The binder covered a patch of a gammaproteobacterial glutaredoxin where a helical face, bearing proline, phenylalanine and methionine side chains, met several loops with exposed backbone groups. Polar residues, including arginines, bordered this largely hydrophobic surface. All structures and outcomes described here came from computational prediction, and real binding may differ.

The target had this sequence: MKLALHYYAACPFCQMVLRRLPELNIDVELRDVLSQPTFAQEQRQATGRSTVPCLRMESDDGTVSWMYESMDILQHLQKLAS

The starting binder was this nanobody: QLQLVESGGGLVQPGGSLRLSCEASGFIGNVPLTGWYRQAPGKQRELVAFIGTGGGIYYADSVKGRFTISRDNAKNTVYLQMNSLRPEDTAIYYCAKFPRGVVDIDDDDYIYWGKGTPVTVSS

Predicted starting complex, target first:
């Protein structure tokens, strides 16, 4: 499972997730969607939404799914880390 | 109708303190998050601190231990107590409210900004 978080630094809901990542000891790629707009383009094309934070989840077979809402993202990451 | 008014900025010597206030009017219901931002000349606006309706608090690393955010719901006001001020804290400080639980990178209507209150830390 490859994990990526779509975010930008000034987004407070993104910071709610980011501040907890070191405690979880889980490998999550950080994708700044303001500095790299192609990340936002993939998200928008796949989901129809451009809100952040957004968790991108790629399974071993290449299937990509997306999760929104900072608290749902945190709960999911906590499950994966436990 | 929706207004955020910052106050409490000014000129202060290094090591000094200021208390910023963000008074809100015209907002209906609880707003999930209120934040303080700052923008120094020639720099991008940066997040300084936020407080959520559940009481969750965040500080940027550059201000941890020196700044304290708090809320008085009866006055619909959010405060930023700034202690041990340094010249690099010099900026215009903005209050922002996020009535939705997300930010849309394509649409700024998700954020309400105050007018800003200038803070200068200089000898």
């Amino acid at each position: 499972m490859k994990l990526a978080l779509h975010y930008y630094a000034a987004c407070p809901f993104c910071q709610m997730v980011l501040r907890r990542l070191p405690e979880l000891n889980i490998d999550v790629e950080l994708r700044d969607v303001l500095s790299q707009p192609t990340f936002a383009q993939e998200q928008r094309q796949a989901t129809g939404r451009s809100t952040v934070p957004c968790l991108r989840m790629e399974s071993d077979d290449g299937t990509v799914s997306w999760m929104y809402e900072s608290m749902d993202i945190l709960q999911h990451l906590q499950k994966l880390a436990s | 109708q929706l207004q955020l008014v910052e106050s409490g900025g000014g000129l202060v010597q290094p090591g000094g303190s200021l208390r910023l206030s963000c008074e809100a009017s015209g907002f209906i219901g609880n707003v999930p998050l209120t934040g303080w931002y700052r923008q120094a000349p020639g720099k991008q606006r940066e997040l300084v601190a936020f407080i959520g309706t559940g009481g969750g608090i965040y500080y940027a690393d550059s201000v941890k231990g020196r700044f304290t955010i708090s809320r008085d719901n009866a006055k619909n006001t959010v405060y930023l107590q700034m202690n041990s001020l340094r010249p690099e804290d010099t900026a215009i400080y903005y209050c922002a409210k996020f009535p939705r639980g997300v930010v849309d990178i394509d649409d700024d209507d998700y954020i309400y900004w105050g007018k800003g209150t200038p803070v200068t830390v200089s000898s």

Residues were numbered sequentially along each chain. In the binder's third complementarity-determining region (CDR3), Val103 and Ile105 formed backbone hydrogen bonds with target Val52 and Ser50, and Asp106 made a salt bridge with target Arg44. Binder Leu33, Leu47, Phe50 and Phe98 gathered around target Pro12, while framework Tyr37 bonded to the backbone of target Ala10. Each step was compared with the baseline, the best design up to that point.

The first step put tyrosine in place of Phe98 and isoleucine in place of Asp104, both in CDR3, and computed binding went down sharply. Phe98 had rested against target Pro12 and Phe13, while Asp104 had hydrogen-bonded to target Ser50 and touched Thr51. The variant could not be placed reliably, so the added hydroxyl, the lost carboxylate or both could have been responsible.

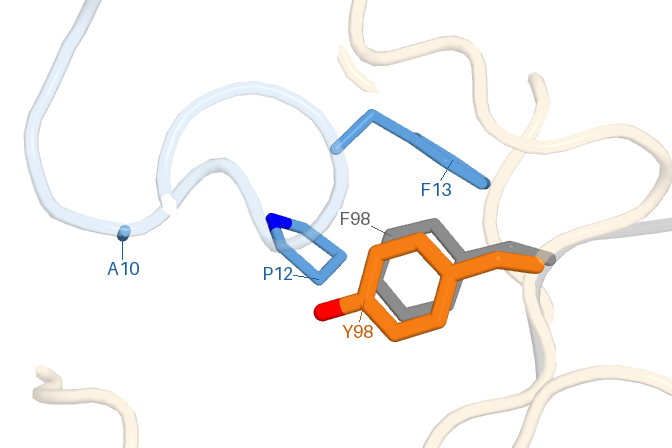
Tyrosine in place of Phe98, laid onto the baseline pose near target Ala10, Pro12 and Phe13, with the old side chain gray, the new one orange and target residues blue. These views use one predicted model apiece and draw its polar contacts as dashes; only those that persist from model to model count as bonds in the text.

Valine in place of Gly101 was predicted to destabilize the complex greatly. This CDR3 glycine had only grazed target Phe13 and Glu69, so lost contacts explained little. No dependable pose emerged, but a branched, hydrophobic side chain may have suited this part of the loop poorly.

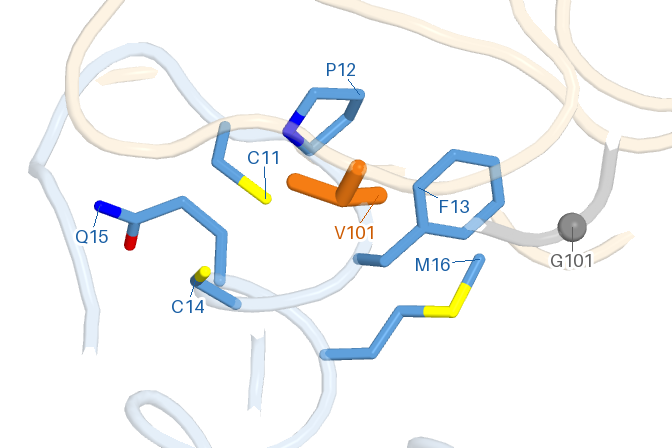
Valine in place of Gly101, overlaid on the baseline pose beside target residues Cys11 to Met16.

With lysine in place of Arg100 and arginine in place of Asp104, the design came out behind in the prediction. Arg100 had made only marginal contact with target Phe13, whereas Asp104 had engaged target Ser50 and Thr51. The charge reversal at position 104 was thus a plausible cause, although the mutations were not separated and the new contacts were uncertain.

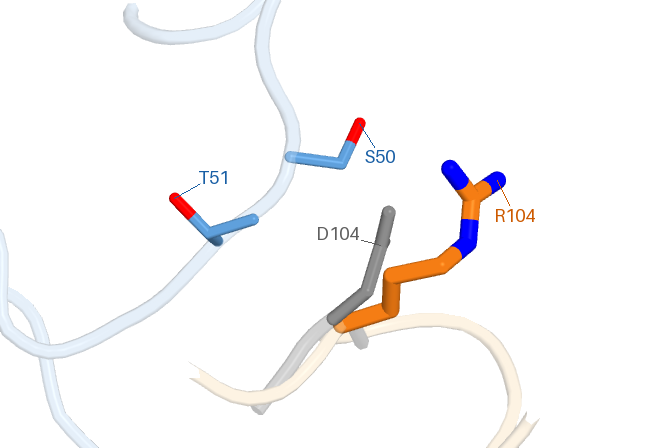
Arginine in place of Asp104, with target Ser50 and Thr51.

Histidine in place of Asp104, made alone, lowered computed binding. The variant had no trustworthy pose, but the result suggested that a small, acidic side chain suited the position beside target Ser50 and Thr51 better than a bulkier ring.

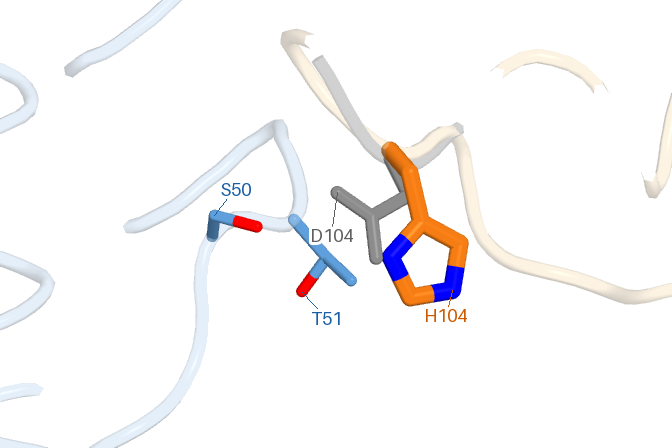
Histidine in place of Asp104, with target Ser50 and Thr51.

Threonine in place of Val103, together with valine in place of Ile105, left the design far behind in the prediction. Val103 had lain against target Tyr8, Cys11 and Phe13, and Ile105 against target Tyr8, Val33, Ser50 and Val52. Making one more polar and shortening the other may have loosened the backbone-paired segment, although the resulting arrangement was unresolved.

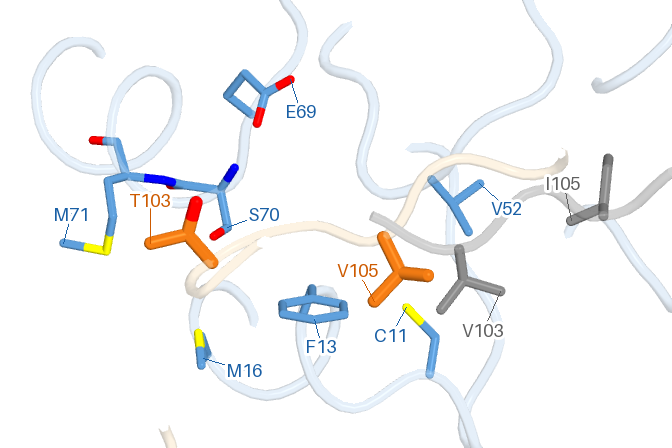
Threonine in place of Val103 and valine in place of Ile105, laid onto the baseline pose near target Cys11, Phe13, Val52 and Glu69.

The next step placed leucine in place of Gly101 and tyrosine in place of Asp104, and computed binding fell steeply. No convincing pose remained. The pair again put a hydrophobic group at position 101 and removed the carboxylate beside target Ser50, and either change could have contributed.

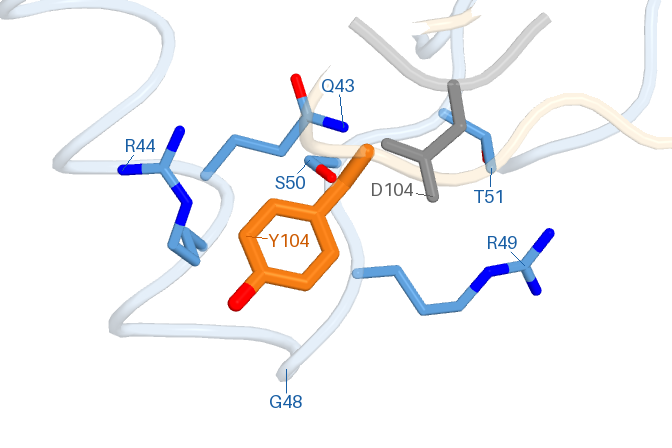
Tyrosine in place of Asp104, overlaid on the baseline pose near target Arg44, Arg49, Ser50 and Thr51.

Tryptophan in place of both Phe98 and Ile105 was predicted to destabilize the complex severely. The original residues had fitted against the target's helical face and loops, respectively. An indole ring may have been too large at either site, but the binder's position was too uncertain to identify a clash.

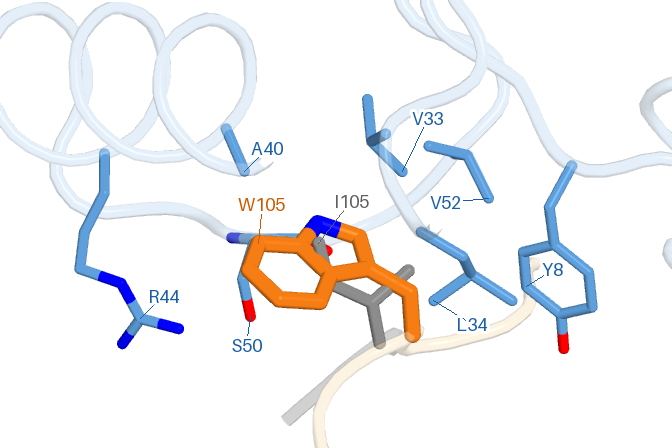
Tryptophan in place of Ile105, with target Tyr8, Val33, Leu34, Arg44, Ser50 and Val52.

Glutamine in place of Asp106 left computed binding essentially unchanged. Aspartate's salt bridge to target Arg44 and hydrogen bond to Ser50 gave way to a hydrogen bond with Arg44 and packing against both. Nearby, binder Asp104 traded its hydrogen bond to Ser50 for packing, and Ile105 reached target Leu34. A neutral polar residue seemed adequate here, but the starting design remained the baseline.

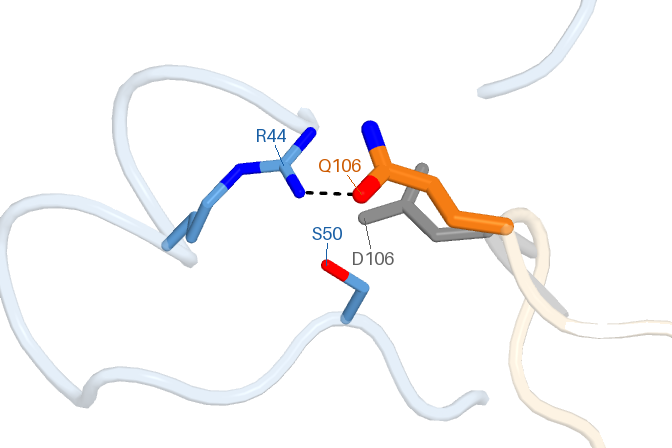
Glutamine in place of Asp106, with target Arg44 and Ser50.

With arginine in place of Gly101 and methionine in place of Val103, the design came out ahead in the prediction. Arg101 leaned on target Phe13, which glycine had scarcely reached. Met103 kept the backbone bond to target Val52 and the contacts with Tyr8 and Cys11, while exchanging Phe13 for Pro12. Together the longer side chains appeared to cover the hydrophobic patch more fully, and both were carried forward.

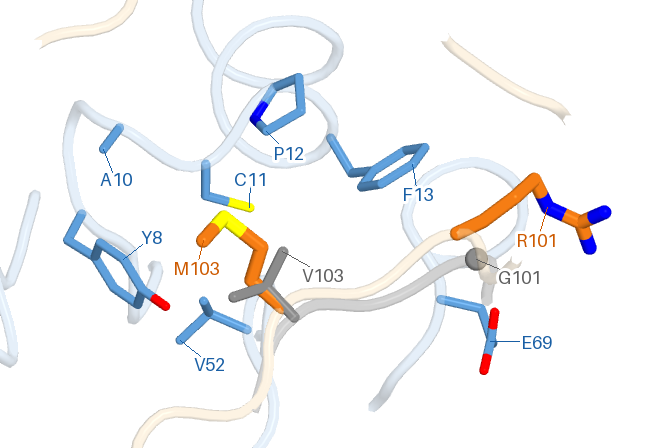
Methionine in place of Val103 and arginine in place of Gly101, with target Tyr8, Cys11, Pro12, Phe13 and Val52.

Valine in place of Leu33, in CDR1, and glutamate in place of Met103 sent computed binding far down. Leu33 had contacted target Pro12 and Phe13, next to the surface covered by Met103. No reliable pose was obtained, but shorter reach at position 33 or a buried charge at position 103 could have explained the loss.

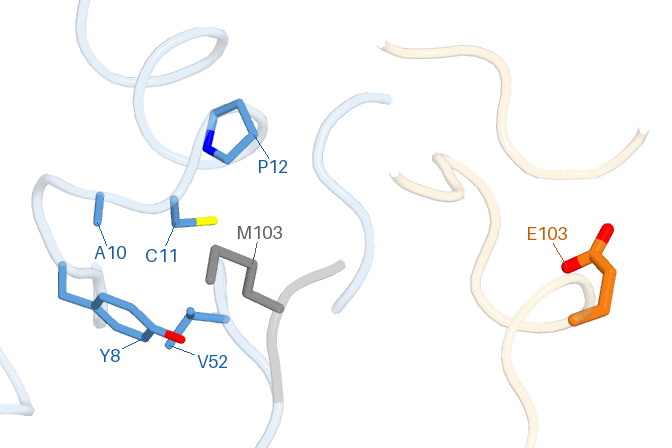
Glutamate in place of Met103, laid onto the baseline pose near target Tyr8, Ala10, Cys11, Pro12 and Val52.

Valine in place of Phe98, combined with tyrosine in place of Arg101, was predicted to destabilize the complex strongly. Both original side chains had touched target Phe13, and Phe98 had also met Pro12. The pair probably disturbed that packing, although the new contacts could not be established.

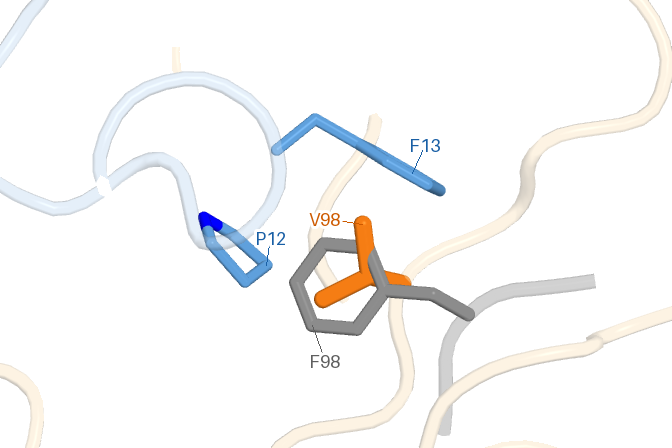
Valine in place of Phe98, with target Pro12 and Phe13.

A variant with phenylalanine in place of Tyr58, in CDR2, and glycine in place of Arg100 came out far behind in the prediction. Tyr58 had rested on target Gln15, and Arg100 had brushed target Phe13 and Thr51. Without a credible pose, loss of the hydroxyl could not be distinguished from added CDR3 flexibility as the cause.

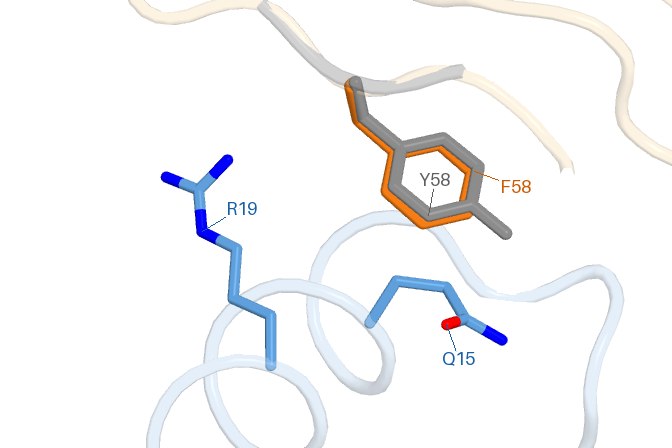
Phenylalanine in place of Tyr58, overlaid on the baseline pose near target Gln15 and Arg19.

Tyrosine in place of Phe98 was then paired with serine in place of Val102, and computed binding dropped heavily. Val102 had packed against target Thr51, a contact that serine might have weakened, but the variant's placement was unclear. Every replacement of Phe98 had accompanied a large loss, though always alongside another mutation.

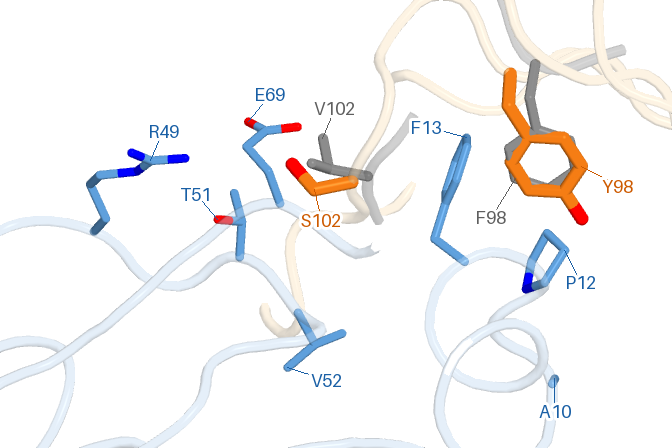
Serine in place of Val102 and tyrosine in place of Phe98, with target Pro12, Phe13, Thr51 and Val52.

Tryptophan in place of Tyr58 was predicted to destabilize the complex greatly. As a single mutation, it showed that this position beside target Gln15 was sensitive. The larger ring may have fitted poorly, or the tyrosine hydroxyl may have mattered, and no firm pose was available to decide.

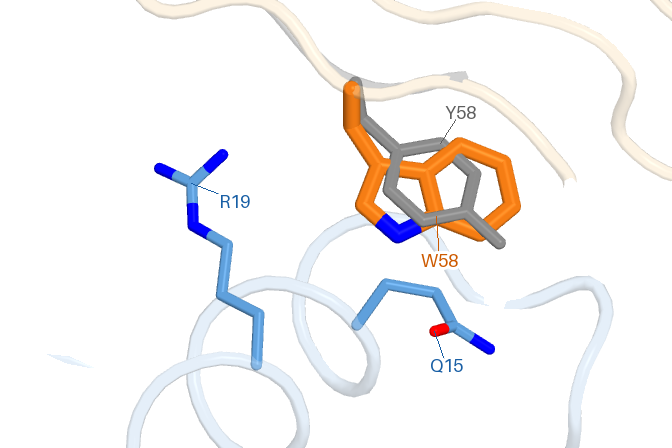
Tryptophan in place of Tyr58, laid onto the baseline pose near target Gln15 and Arg19.

With tyrosine in place of Gly56, in CDR2, and lysine in place of Arg100, computed binding went up sharply. Glycine had made no consistent contact, whereas Tyr56 lay against target Met16 and Arg19 and hydrogen-bonded to the backbone of Pro12 and Met16. Binder Phe50 exchanged target Met16 for Phe13, and Leu33 lost its contact with target Pro12. Since Lys100 only skimmed target Phe13, the contacts pointed toward the tyrosine, but its effect was not isolated. Both mutations entered the baseline.

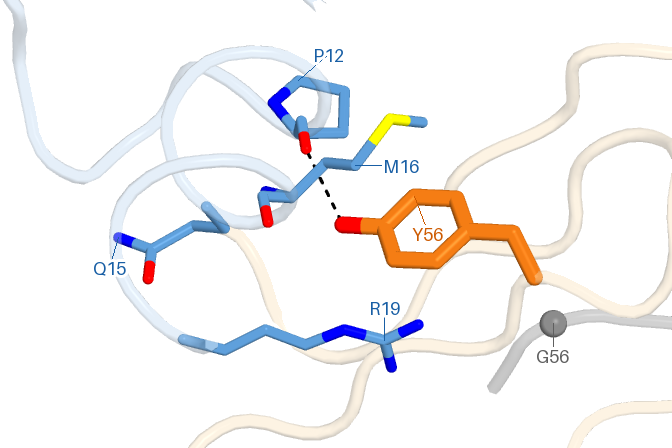
Tyrosine in place of Gly56, with target Pro12, Gln15, Met16 and Arg19.

Valine in place of Met103, a return to the starting residue, came out behind in the prediction. The backbone bond to target Val52 persisted, but the side chain touched Phe13 instead of Pro12, and binder Asp106 gained packing against target Ser50. This comparison isolated a benefit of methionine, plausibly its longer reach toward Pro12.

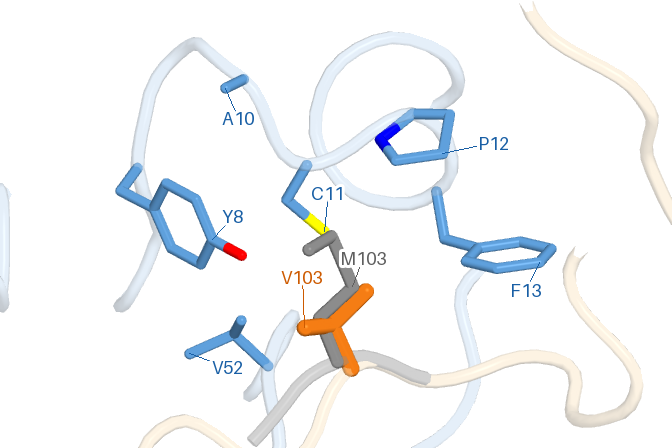
Valine in place of Met103, with target Tyr8, Cys11, Pro12, Phe13 and Val52.

Tryptophan in place of Met103 was predicted to stabilize the complex. It preserved the contacts with target Tyr8, Cys11 and Pro12 and the backbone bond to Val52, and it also reached Ala10. Binder Asp106 again gained packing against target Ser50. The broad indole ring probably covered more of this nonpolar surface, and the mutation was kept.

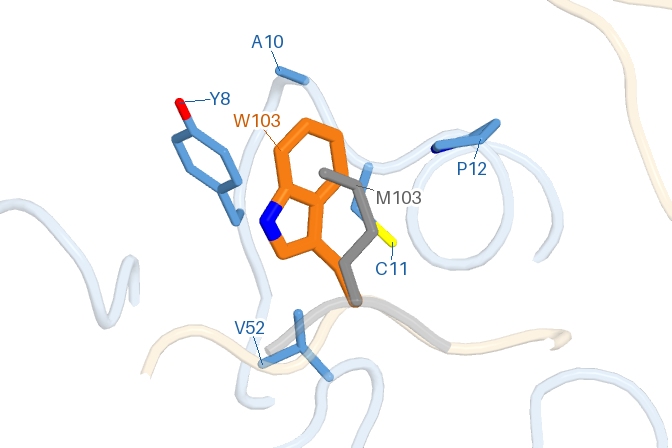
Tryptophan in place of Met103, with target Tyr8, Ala10, Cys11, Pro12 and Val52.

The best design overall carried Tyr56, Lys100, Arg101 and Trp103, and it came out far ahead of the start in the prediction. In its confidently modelled interface, Tyr58 hydrogen-bonded to target Gln15. Tyr56 retained only its packing against target Met16, making its earlier hydrogen bonds less certain.

Its sequence was: QLQLVESGGGLVQPGGSLRLSCEASGFIGNVPLTGWYRQAPGKQRELVAFIGTGGYIYYADSVKGRFTISRDNAKNTVYLQMNSLRPEDTAIYYCAKFPKRVWDIDDDDYIYWGKGTPVTVSS

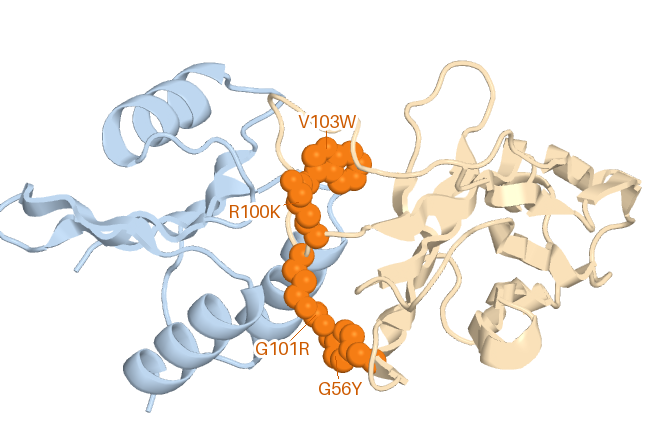
The whole final complex, with the target pale blue, the binder pale orange and side chains that differ from the start as orange spheres.

Overall, the predictions favored a binder that paired its CDR3 backbone with target Ser50 and Val52 and covered the surface around Pro12 with hydrophobic side chains. At binder position 103 they preferred tryptophan to methionine, and methionine to valine. Tyrosine at 56, against target Met16, and arginine at 101, against target Phe13, each belonged to a favorable pair of mutations. The predictions also supported keeping Tyr58 and the small, acidic Asp104, while position 106 accepted aspartate or glutamine opposite target Arg44. Leu33, Phe98, Val102 and Ile105 appeared worth retaining as nonpolar contacts, on evidence from paired mutations only. The changes to avoid were valine at 101, tryptophan at 58, bulky replacements at 104 and, less certainly, other hydrophobic residues at 101 and polar or charged ones at 103.